The binder covers a mostly greasy patch on 4a-hydroxytetrahydrobiopterin dehydratase from Reinekea, an enzyme that helps recycle the pterin cofactor of aromatic amino acid hydroxylases. Small nonpolar residues on helices (A13, A14, V16, A17) lie beside strand residues I28, A34 and L35. Polar groups border them: E27 and Q30 on strands, D33 in a loop, D18 and R21 on helices. All structures and outcomes here were computed by a prediction model; no assay has tested any of them.

Target sequence: MSSHCQATKALTAAEVADYSRHLDSWEIAQQVDALVLKKSYHLNNFRVGTQFANQITELAESYQHHPEIRLRWGEVDVIWFTHSCNGLRPLDFKMAQKTDDLYCQLTQPQAPHSKEAL

The binder is a nanobody, numbered sequentially along its chain. It was the first working design, the version against which each variant was compared.

Starting binder sequence: QVQLVESGGGLVQAGGSLRLSCAVSGRTLSRYVIGWFRQAPGKEREFVAGINWSDGETYVADSAKGRFTISRDNAKNSVYLQMDSLKPEDTALYYCAATPFGLSPSEIPAKFFAYWGQGTQVTVSS

Predicted structure:
């Protein structure tokens, strides 16, 4: 019933800088009073963007950690951060990397042709 | 990562001037903001001024506006805080700090600064 967990602390700015060195093209941005991870992905059309967003949904459900997603024609914006500490945690960087992995898998040239589906 | 070393602090009479220097070394990224903070005894660190390392955009806090000017010298890898019309309430330990995250120069919270100098004492006598 009651929780005995101590409040989880956000990473310090120095720790965020260290973690961010290992990500490709993620921006550390300010959202209200928190640092967040933000990236925009290009997709060929709205349908492929929706596929990407659905894959991100499955990732988020599997880790019980959920991003902010903005879906537009040809572009998907993703924001990761940890609301409970109003900042960034190591899990956010793990999720950012896994989001990149999903994008790379979805957009690889060797994927089967799906001209009828797209 | 960067290293920051402050200098130029000292004792000055009210109404006087001082120029603080912050030597910046190490590898700097585009999108860095270099800022000055100050901390009086028993108080929290307070943002004073900031400058974008790459384009020179600046911001000065209201408490120092019109009296303090922040500038940079790319050739010397240095940032300066020119403090004029000093008042006893300006007495504090002054810190140079850096944030690499591409934030705009504004009143940026101290928690967003990744790298800090050791500080230089400024004492303004009445």
């Amino acid at each position: 019933m009651s929780s005995h967990c101590q409040a989880t602390k956000a990473l310090t700015a120095a720790e965020v800088a260290d973690y961010s060195r290992h990500l490709d093209s993620w921006e550390i941005a300010q959202q209200v009073d928190a640092l967040v991870l933000k990236k925009s992905y290009h997709l060929n059309n709205f349908r492929v963007g929706t596929q990407f967003a659905n894959q991100i949904t499955e990732l988020a459900e599997s880790y019980q950690h959920h991003p902010e997603i903005r879906l537009r024609w040809g572009e998907v914006d993703v924001i990761w951060f940890t609301h409970s500490c109003n900042g960034l945690r190591p899990l956010d960087f793990k999720m950012a990397q896994k989001t990149d992995d999903l994008y790379c898998q979805l957009t690889q040239p060797q994927a089967p042709h799906s001209k009828e589906a797209l | 990562q960067v290293q920051l070393v402050e200098s130029g602090g000292g004792l000055v009479q009210a109404g006087g001037s001082l120029r603080l220097s912050c030597a910046v070394s190490g590898r700097t990224l585009s999108r860095y903001v270099i800022g000055w903070f100050r901390q009086a005894p028993g108080k929290e660190r307070e943002f004073v001024a900031g400058i974008n390392w790459s384009d020179g955009e600046t911001y000065v806090a209201d408490s120092a506006k019109g009296r303090f000017t922040i500038s940079r010298d790319n050739a010397k890898n240095s940032v300066y805080l020119q403090m004029d019309s000093l008042k006893p309430e300006d007495t504090a330990l002054y810190y140079c700090a850096a944030t690499p995250f591409g934030l705009s120069p504004s009143e940026i919270p101290a928690k967003f600064f990744a790298y800090w100098g050791q500080g230089t004492q400024v004492t303004v006598s009445s």

In its predicted pose, the long CDR3 loop did most of the work. Binder F101 filled the greasy patch, touching A13, V16, A17, I28 and L35. Binder F112 lay against Q30, D33, A34 and L35, while L103 rested on Q30 and A114 on A13 and A14. The side chain of K111 hydrogen-bonded to the backbone of D33.

### F101 to I, F112 to L

Computed F to I at position 101 plus F to L at position 112, against the working design: strongly negative for predicted binding. Both sites are in CDR3, and both lost an aromatic ring. The model no longer placed either residue with confidence, so no new contacts can be read. Losing two broad rings at once may have left the greasy patch poorly filled, though the pair cannot show which loss mattered more. The working design was kept.

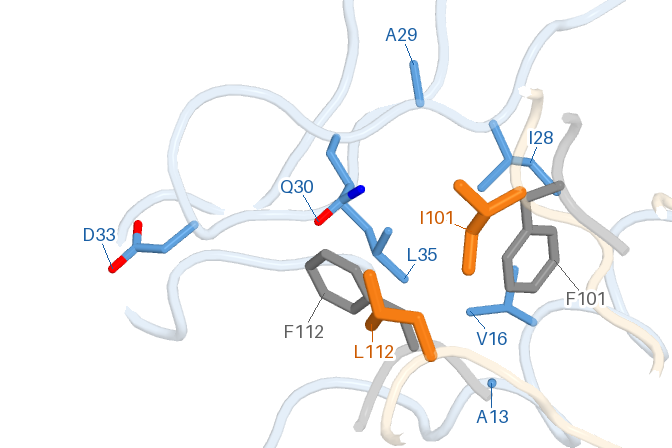
F to I at position 101 and F to L at position 112, with the old side chains in gray, the new ones in orange and target residues including A13, V16, Q30 and L35 in blue. Each close-up shows one of several predicted models, with close polar atoms joined by dashes; a bond that most other predictions lack is treated as absent in the text.

### F112 to I, Y115 to W

Bottom line on F to I at position 112 with Y to W at position 115: poorer predicted binding. I112 kept Q30 and L35 but gave up D33 and A34, plausibly because isoleucine is smaller than phenylalanine. At the end of CDR3, W115 rested on A17, which Y115 had only grazed. New backbone hydrogen bonds also joined G102 and S104 to Q30, yet these gains did not rescue the ranking. The working design stayed unchanged.

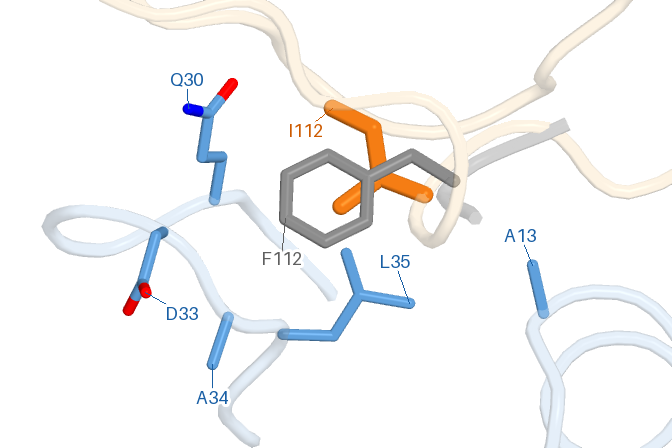
F to I at position 112, shown with target residues A13, Q30, D33, A34 and L35.

### F101 to Y, F113 to I

Carrying F to Y at position 101 and F to I at position 113, the nanobody was probably a much weaker binder than the working design, by the model's estimate. F101 had been buried among nonpolar side chains, while F113 had only a slight contact with A13. Neither replacement was placed confidently. Tyrosine's polar hydroxyl may have suited the greasy patch badly, but the change at 113 came with it. Neither substitution was kept.

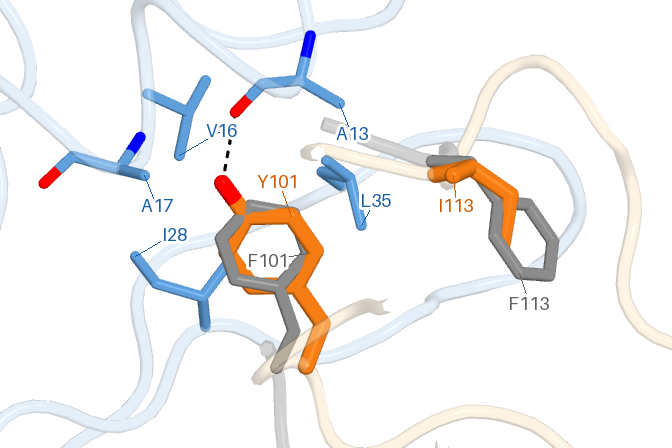
F to Y at position 101 and F to I at position 113, shown with target residues A13, V16, A17, I28 and L35.

### A114 to G, Y115 to N

It seemed, from the prediction, that the variant with A to G at position 114 and Y to N at position 115 bound the target far less strongly than the working design. A114 had rested its small methyl group on A13 and A14; Y115 had brushed A17. With the placement of both now uncertain, there was no reliable interface to inspect. Glycine's added flexibility might have loosened the loop, but the pair does not isolate that effect. The working design carried on as before.

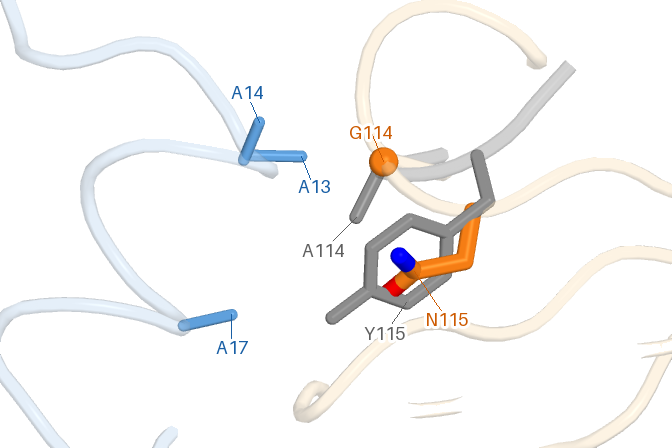
A to G at position 114 and Y to N at position 115, shown with target residues A13, A14 and A17.

### R31 to K, P109 to V

Computed R to K at position 31 plus P to V at position 109, against the working design: positive for predicted binding, by a plain margin. R31, in CDR1, had only grazed E27, and K31 made no lasting contact. Position 109, in CDR3, touched nothing before or after. Elsewhere, the backbone of G102 gained hydrogen bonds with the backbones of I28 and Q30, and the backbone of S104 gained one to Q30. These may have helped, but similar bonds to Q30 had accompanied the poorer I112 and W115 variant. The contacts therefore leave the gain only partly explained, and its source unassigned. Both substitutions were carried forward, making a new working design.

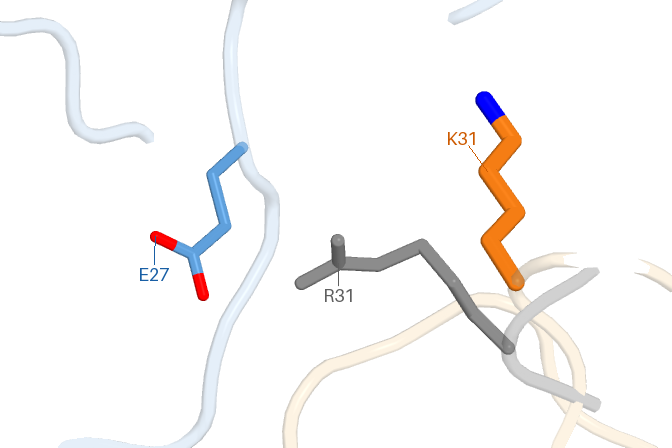
R to K at position 31, shown with target residue E27.

### F101 to I

Bottom line on F to I at position 101, made alone: much poorer predicted binding. I101 still touched A13, V16, I28 and L35 but let go of A17, which neighboring P100 picked up. The disturbance spread: S104 lost its backbone bond to Q30, K111 its bond to the backbone of D33, and F112 its contact with D33. Isoleucine is greasy enough for this patch but lacks the breadth of an aromatic ring, which may be why the surroundings shifted. F101 stayed in the working design.

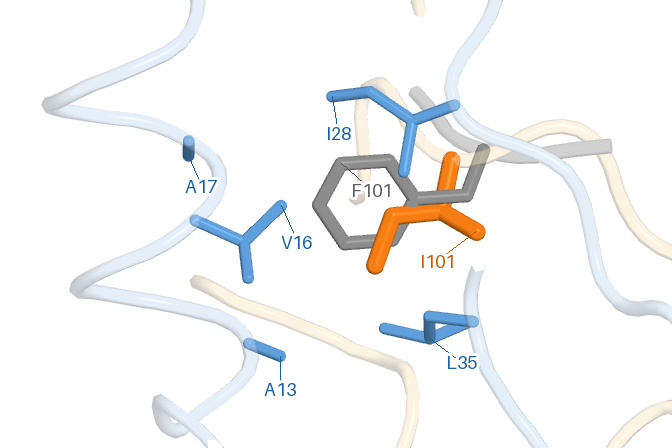
F to I at position 101, shown with target residues A13, V16, A17, I28 and L35.

### F101 to Y, S104 to P

Carrying F to Y at position 101 and S to P at position 104, the nanobody was probably a far weaker binder than the working design, according to the model. Y101 kept its nonpolar contacts with A13, V16, I28 and L35, and its side chain hydrogen-bonded to the backbones of A13 and A17. P104 rested on Q30, but the S104 backbone bond was gone, as were both G102 backbone bonds. Proline's restricted backbone could account for some of that loss. The two effects cannot be separated, and neither substitution was adopted.

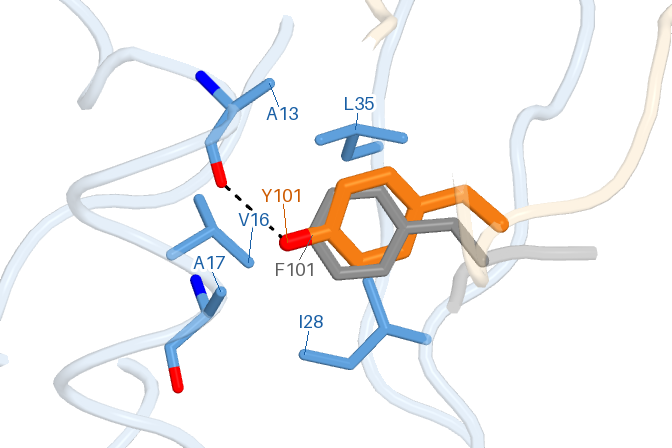
F to Y at position 101, shown with target residues A13, V16, A17, I28 and L35.

### E107 to R, F113 to L

It seemed that the variant with E to R at position 107 and F to L at position 113 bound the target about as strongly as the working design, as predicted. E107 had barely met Q30. R107 formed a salt bridge with D33, as opposite charges allow, lay against that residue, and made a backbone hydrogen bond to Q30. L113 kept only the slight contact with A13 that F113 had. Why such visible additions brought no predicted gain is not clear from the contacts. The working design was retained.

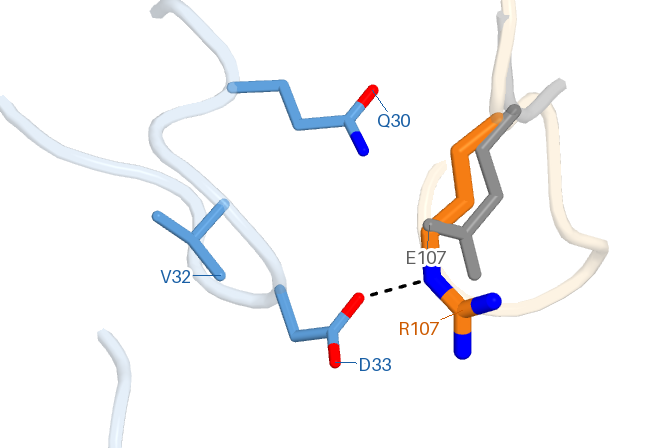
E to R at position 107, shown with target residues Q30, V32 and D33.

### F112 to Y

Computed F to Y at position 112, against the working design: flat for predicted binding. Y112 kept its ring against Q30 and L35, and its side chain gained hydrogen bonds to the backbones of D33 and A34. In exchange, the packing against D33 and A34 disappeared, along with the K111 side chain's bond to the D33 backbone. Gains and losses may simply have offset each other. F112 remained in place.

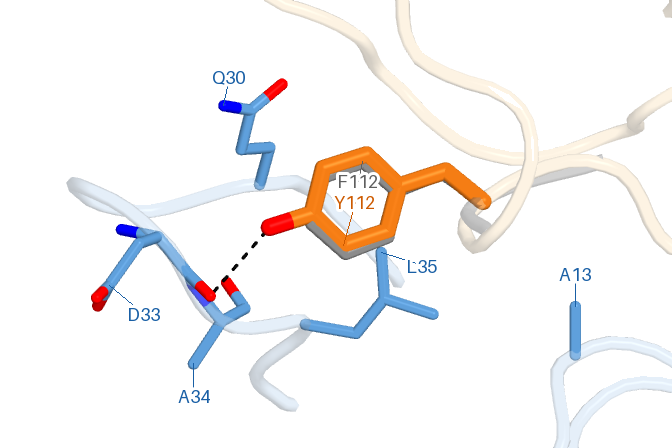
F to Y at position 112, shown with target residues A13, Q30, D33, A34 and L35.

### R27 to S

Bottom line on R to S at position 27: predicted binding unaffected. This CDR1 residue had only skimmed the target's R21, and two positive charges would not be expected to attract. S27 made no lasting contact at all. Removing so slight and unpromising a contact probably cost little and gained little. The working design kept R27.

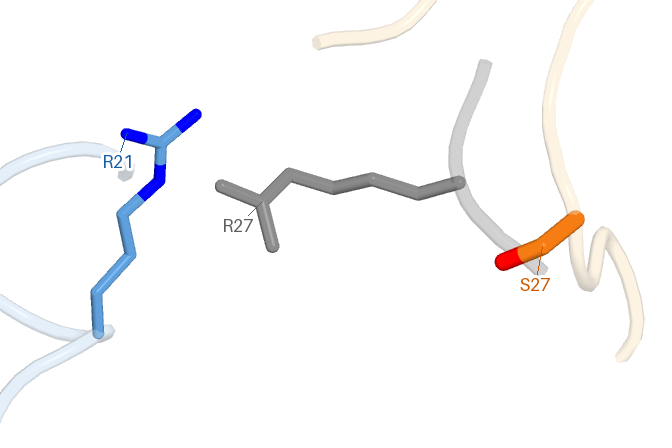
R to S at position 27, shown with target residue R21.

### E107 to D, A114 to G

Carrying E to D at position 107 and A to G at position 114, the nanobody was probably a much weaker binder than the working design, on the model's reckoning. Aspartate keeps the negative charge of E107, which had only a marginal contact with Q30. Glycine removes the methyl group that A114 had set against A13. The model was unsure where either new residue lay. Glycine's flexibility is again a possible factor, but the pair leaves the cause open. Neither substitution went forward.

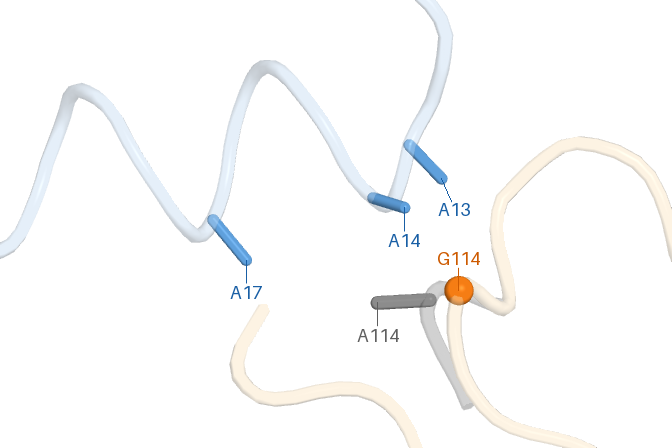
A to G at position 114, shown with target residues A13, A14 and A17.

### L29 to F, D55 to N

It seemed that the variant with L to F at position 29 and D to N at position 55 bound the target about as strongly as the working design, in the model's view. These residues sit in CDR1 and CDR2, respectively. Neither touched the target steadily before or after substitution, which fits the lack of change. The enlarged side chain at 29 and the lost charge at 55 were both too remote to add contacts. The working design was left alone.

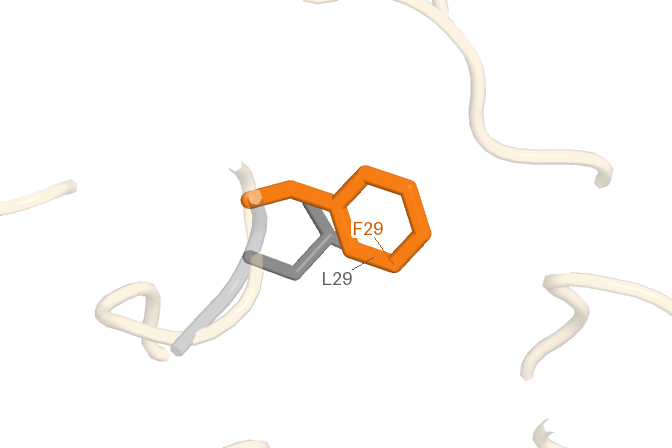
L to F at position 29, with no target residue close enough to be drawn.

### E107 to T, F113 to S

Computed E to T at position 107 plus F to S at position 113, against the working design: strongly negative for predicted binding. Both original residues had only light contacts, E107 with Q30 and F113 with A13. Their replacements had no trustworthy placement. Serine is far smaller and more polar than phenylalanine, so it may have weakened this part of the loop, whereas L113 had been tolerated beside R107. That remains a guess, since T107 changed too. The working design stood.

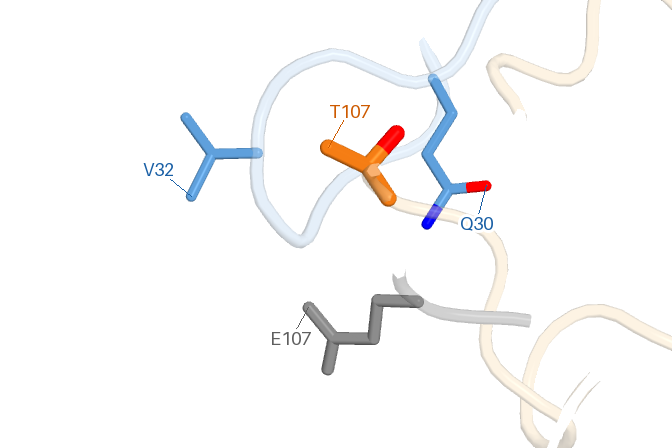
E to T at position 107, shown with target residues Q30 and V32.

### F101 to Y, K111 to Y

Bottom line on F to Y at position 101 with K to Y at position 111: much poorer predicted binding. The first substitution added a hydroxyl in the greasy patch. The second removed the lysine whose side chain had bonded to the backbone of D33. No confident arrangement emerged for either tyrosine. Loss of the lysine contact may have contributed, but its share cannot be separated from that of Y101. Both original residues were retained.

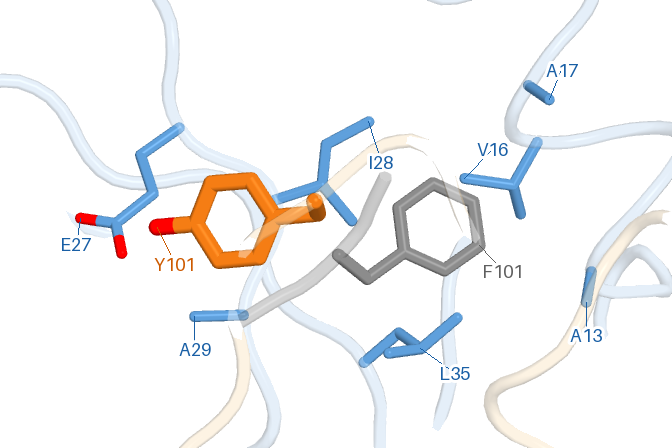
F to Y at position 101, with the variant laid onto the earlier design's pose and target residues including A13, V16, A17, I28 and L35 shown.

### F101 to S

Carrying F to S at position 101 alone, the nanobody was probably a far weaker binder than the working design, as modelled. Phenylalanine had spanned A13, V16, A17, I28 and L35. Serine is small and polar, so it likely could not fill that nonpolar space, and the model found no dependable position for it. F101 was kept.

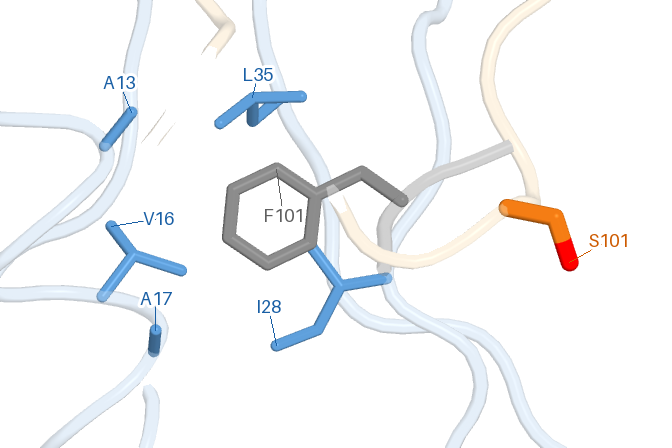
F to S at position 101, with the variant laid onto the earlier design's pose and target residues A13, V16, A17, I28 and L35 shown.

### F101 to L

It seemed, by prediction, that the variant with L to replace F at position 101 bound the target far less strongly than the working design. Leucine is nonpolar, like the residue it replaced, yet its placement was not confident. As greasiness was preserved, the missing aromatic ring is the likelier reason. The working design held its phenylalanine.

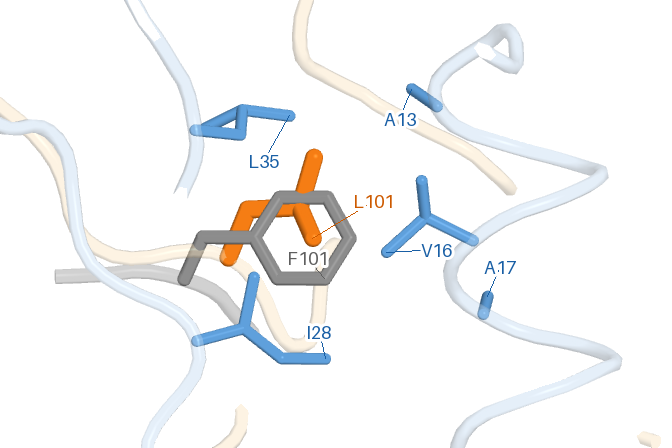
F to L at position 101, shown with target residues A13, V16, A17, I28 and L35.

### F101 to V, A114 to Y

Computed F to V at position 101 plus A to Y at position 114, against the working design: strongly negative for predicted binding. Valine is much smaller than the phenylalanine it replaced, while tyrosine is much larger than the alanine that had rested on A13. Neither was confidently placed. One site may have been underfilled and the other crowded, but the two effects cannot be told apart. Neither substitution was taken up.

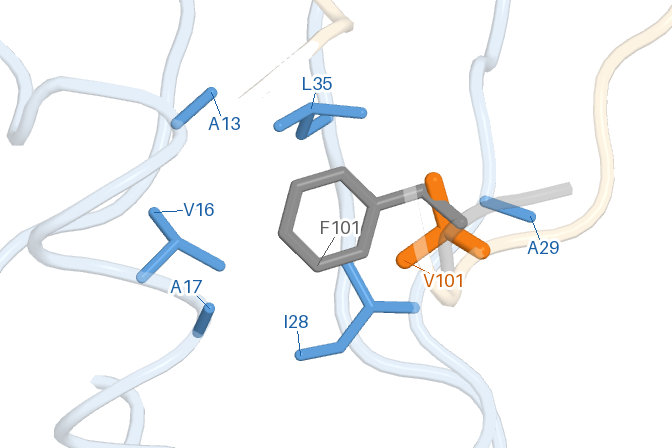
F to V at position 101, with the variant laid onto the earlier design's pose and target residues including A13, V16, A17, I28 and L35 shown.

### G102 to K

Bottom line on G to K at position 102: improved predicted binding, by a plain margin. G102 had no side chain to offer, only backbone hydrogen bonds with the backbones of I28 and Q30. K102 kept both bonds and laid its long side chain against E27 and A29. Lysine's positive charge near acidic E27 may also have helped. The substitution was carried forward.

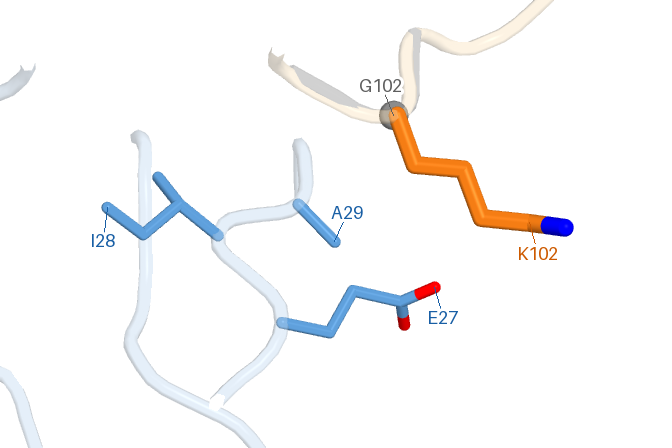
G to K at position 102, shown with target residues E27, I28 and A29.

### What this target wants from a binder

The last working design was also the best overall, with K31, K102 and V109 in place of the original residues. Its predicted binding was far stronger than that of the starting binder.

Final binder sequence: QVQLVESGGGLVQAGGSLRLSCAVSGRTLSKYVIGWFRQAPGKEREFVAGINWSDGETYVADSAKGRFTISRDNAKNSVYLQMDSLKPEDTALYYCAATPFKLSPSEIVAKFFAYWGQGTQVTVSS

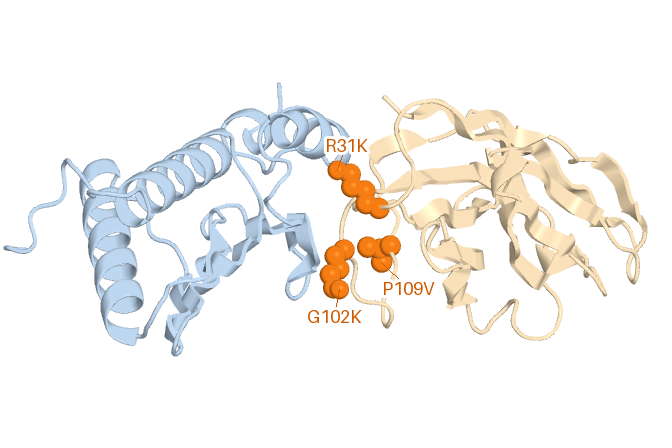
The whole final complex, with the target in pale blue, the binder in pale orange and the side chains that differ from the start as orange spheres.

The predictions favor phenylalanine at binder position 101, set into the patch formed by A13, V16, A17, I28 and L35. Isoleucine, leucine and serine each ranked far lower there on their own; tyrosine and valine did so only alongside other changes. Position 112 favors an aromatic side chain: phenylalanine and tyrosine ranked alike, while isoleucine and leucine appeared only in weaker pairs.

At position 102, the predictions favor lysine, which reaches E27 and A29 while the backbone stays bonded to I28 and Q30. Keeping serine at 104 and lysine at 111 preserves further hydrogen bonds, though their replacements were tested only alongside Y101. Alanine at 114 looks best left alone, since glycine and tyrosine both appeared in much weaker variants, always with a partner.

K31 and V109 are worth keeping together, because their separate effects are unknown. Positions 27, 29 and 55 tolerated the changes tried but offered no predicted gain. The main things to avoid are shrinking the ring at 101 or making that site polar, and assuming that an added contact, even a salt bridge to D33, must improve binding.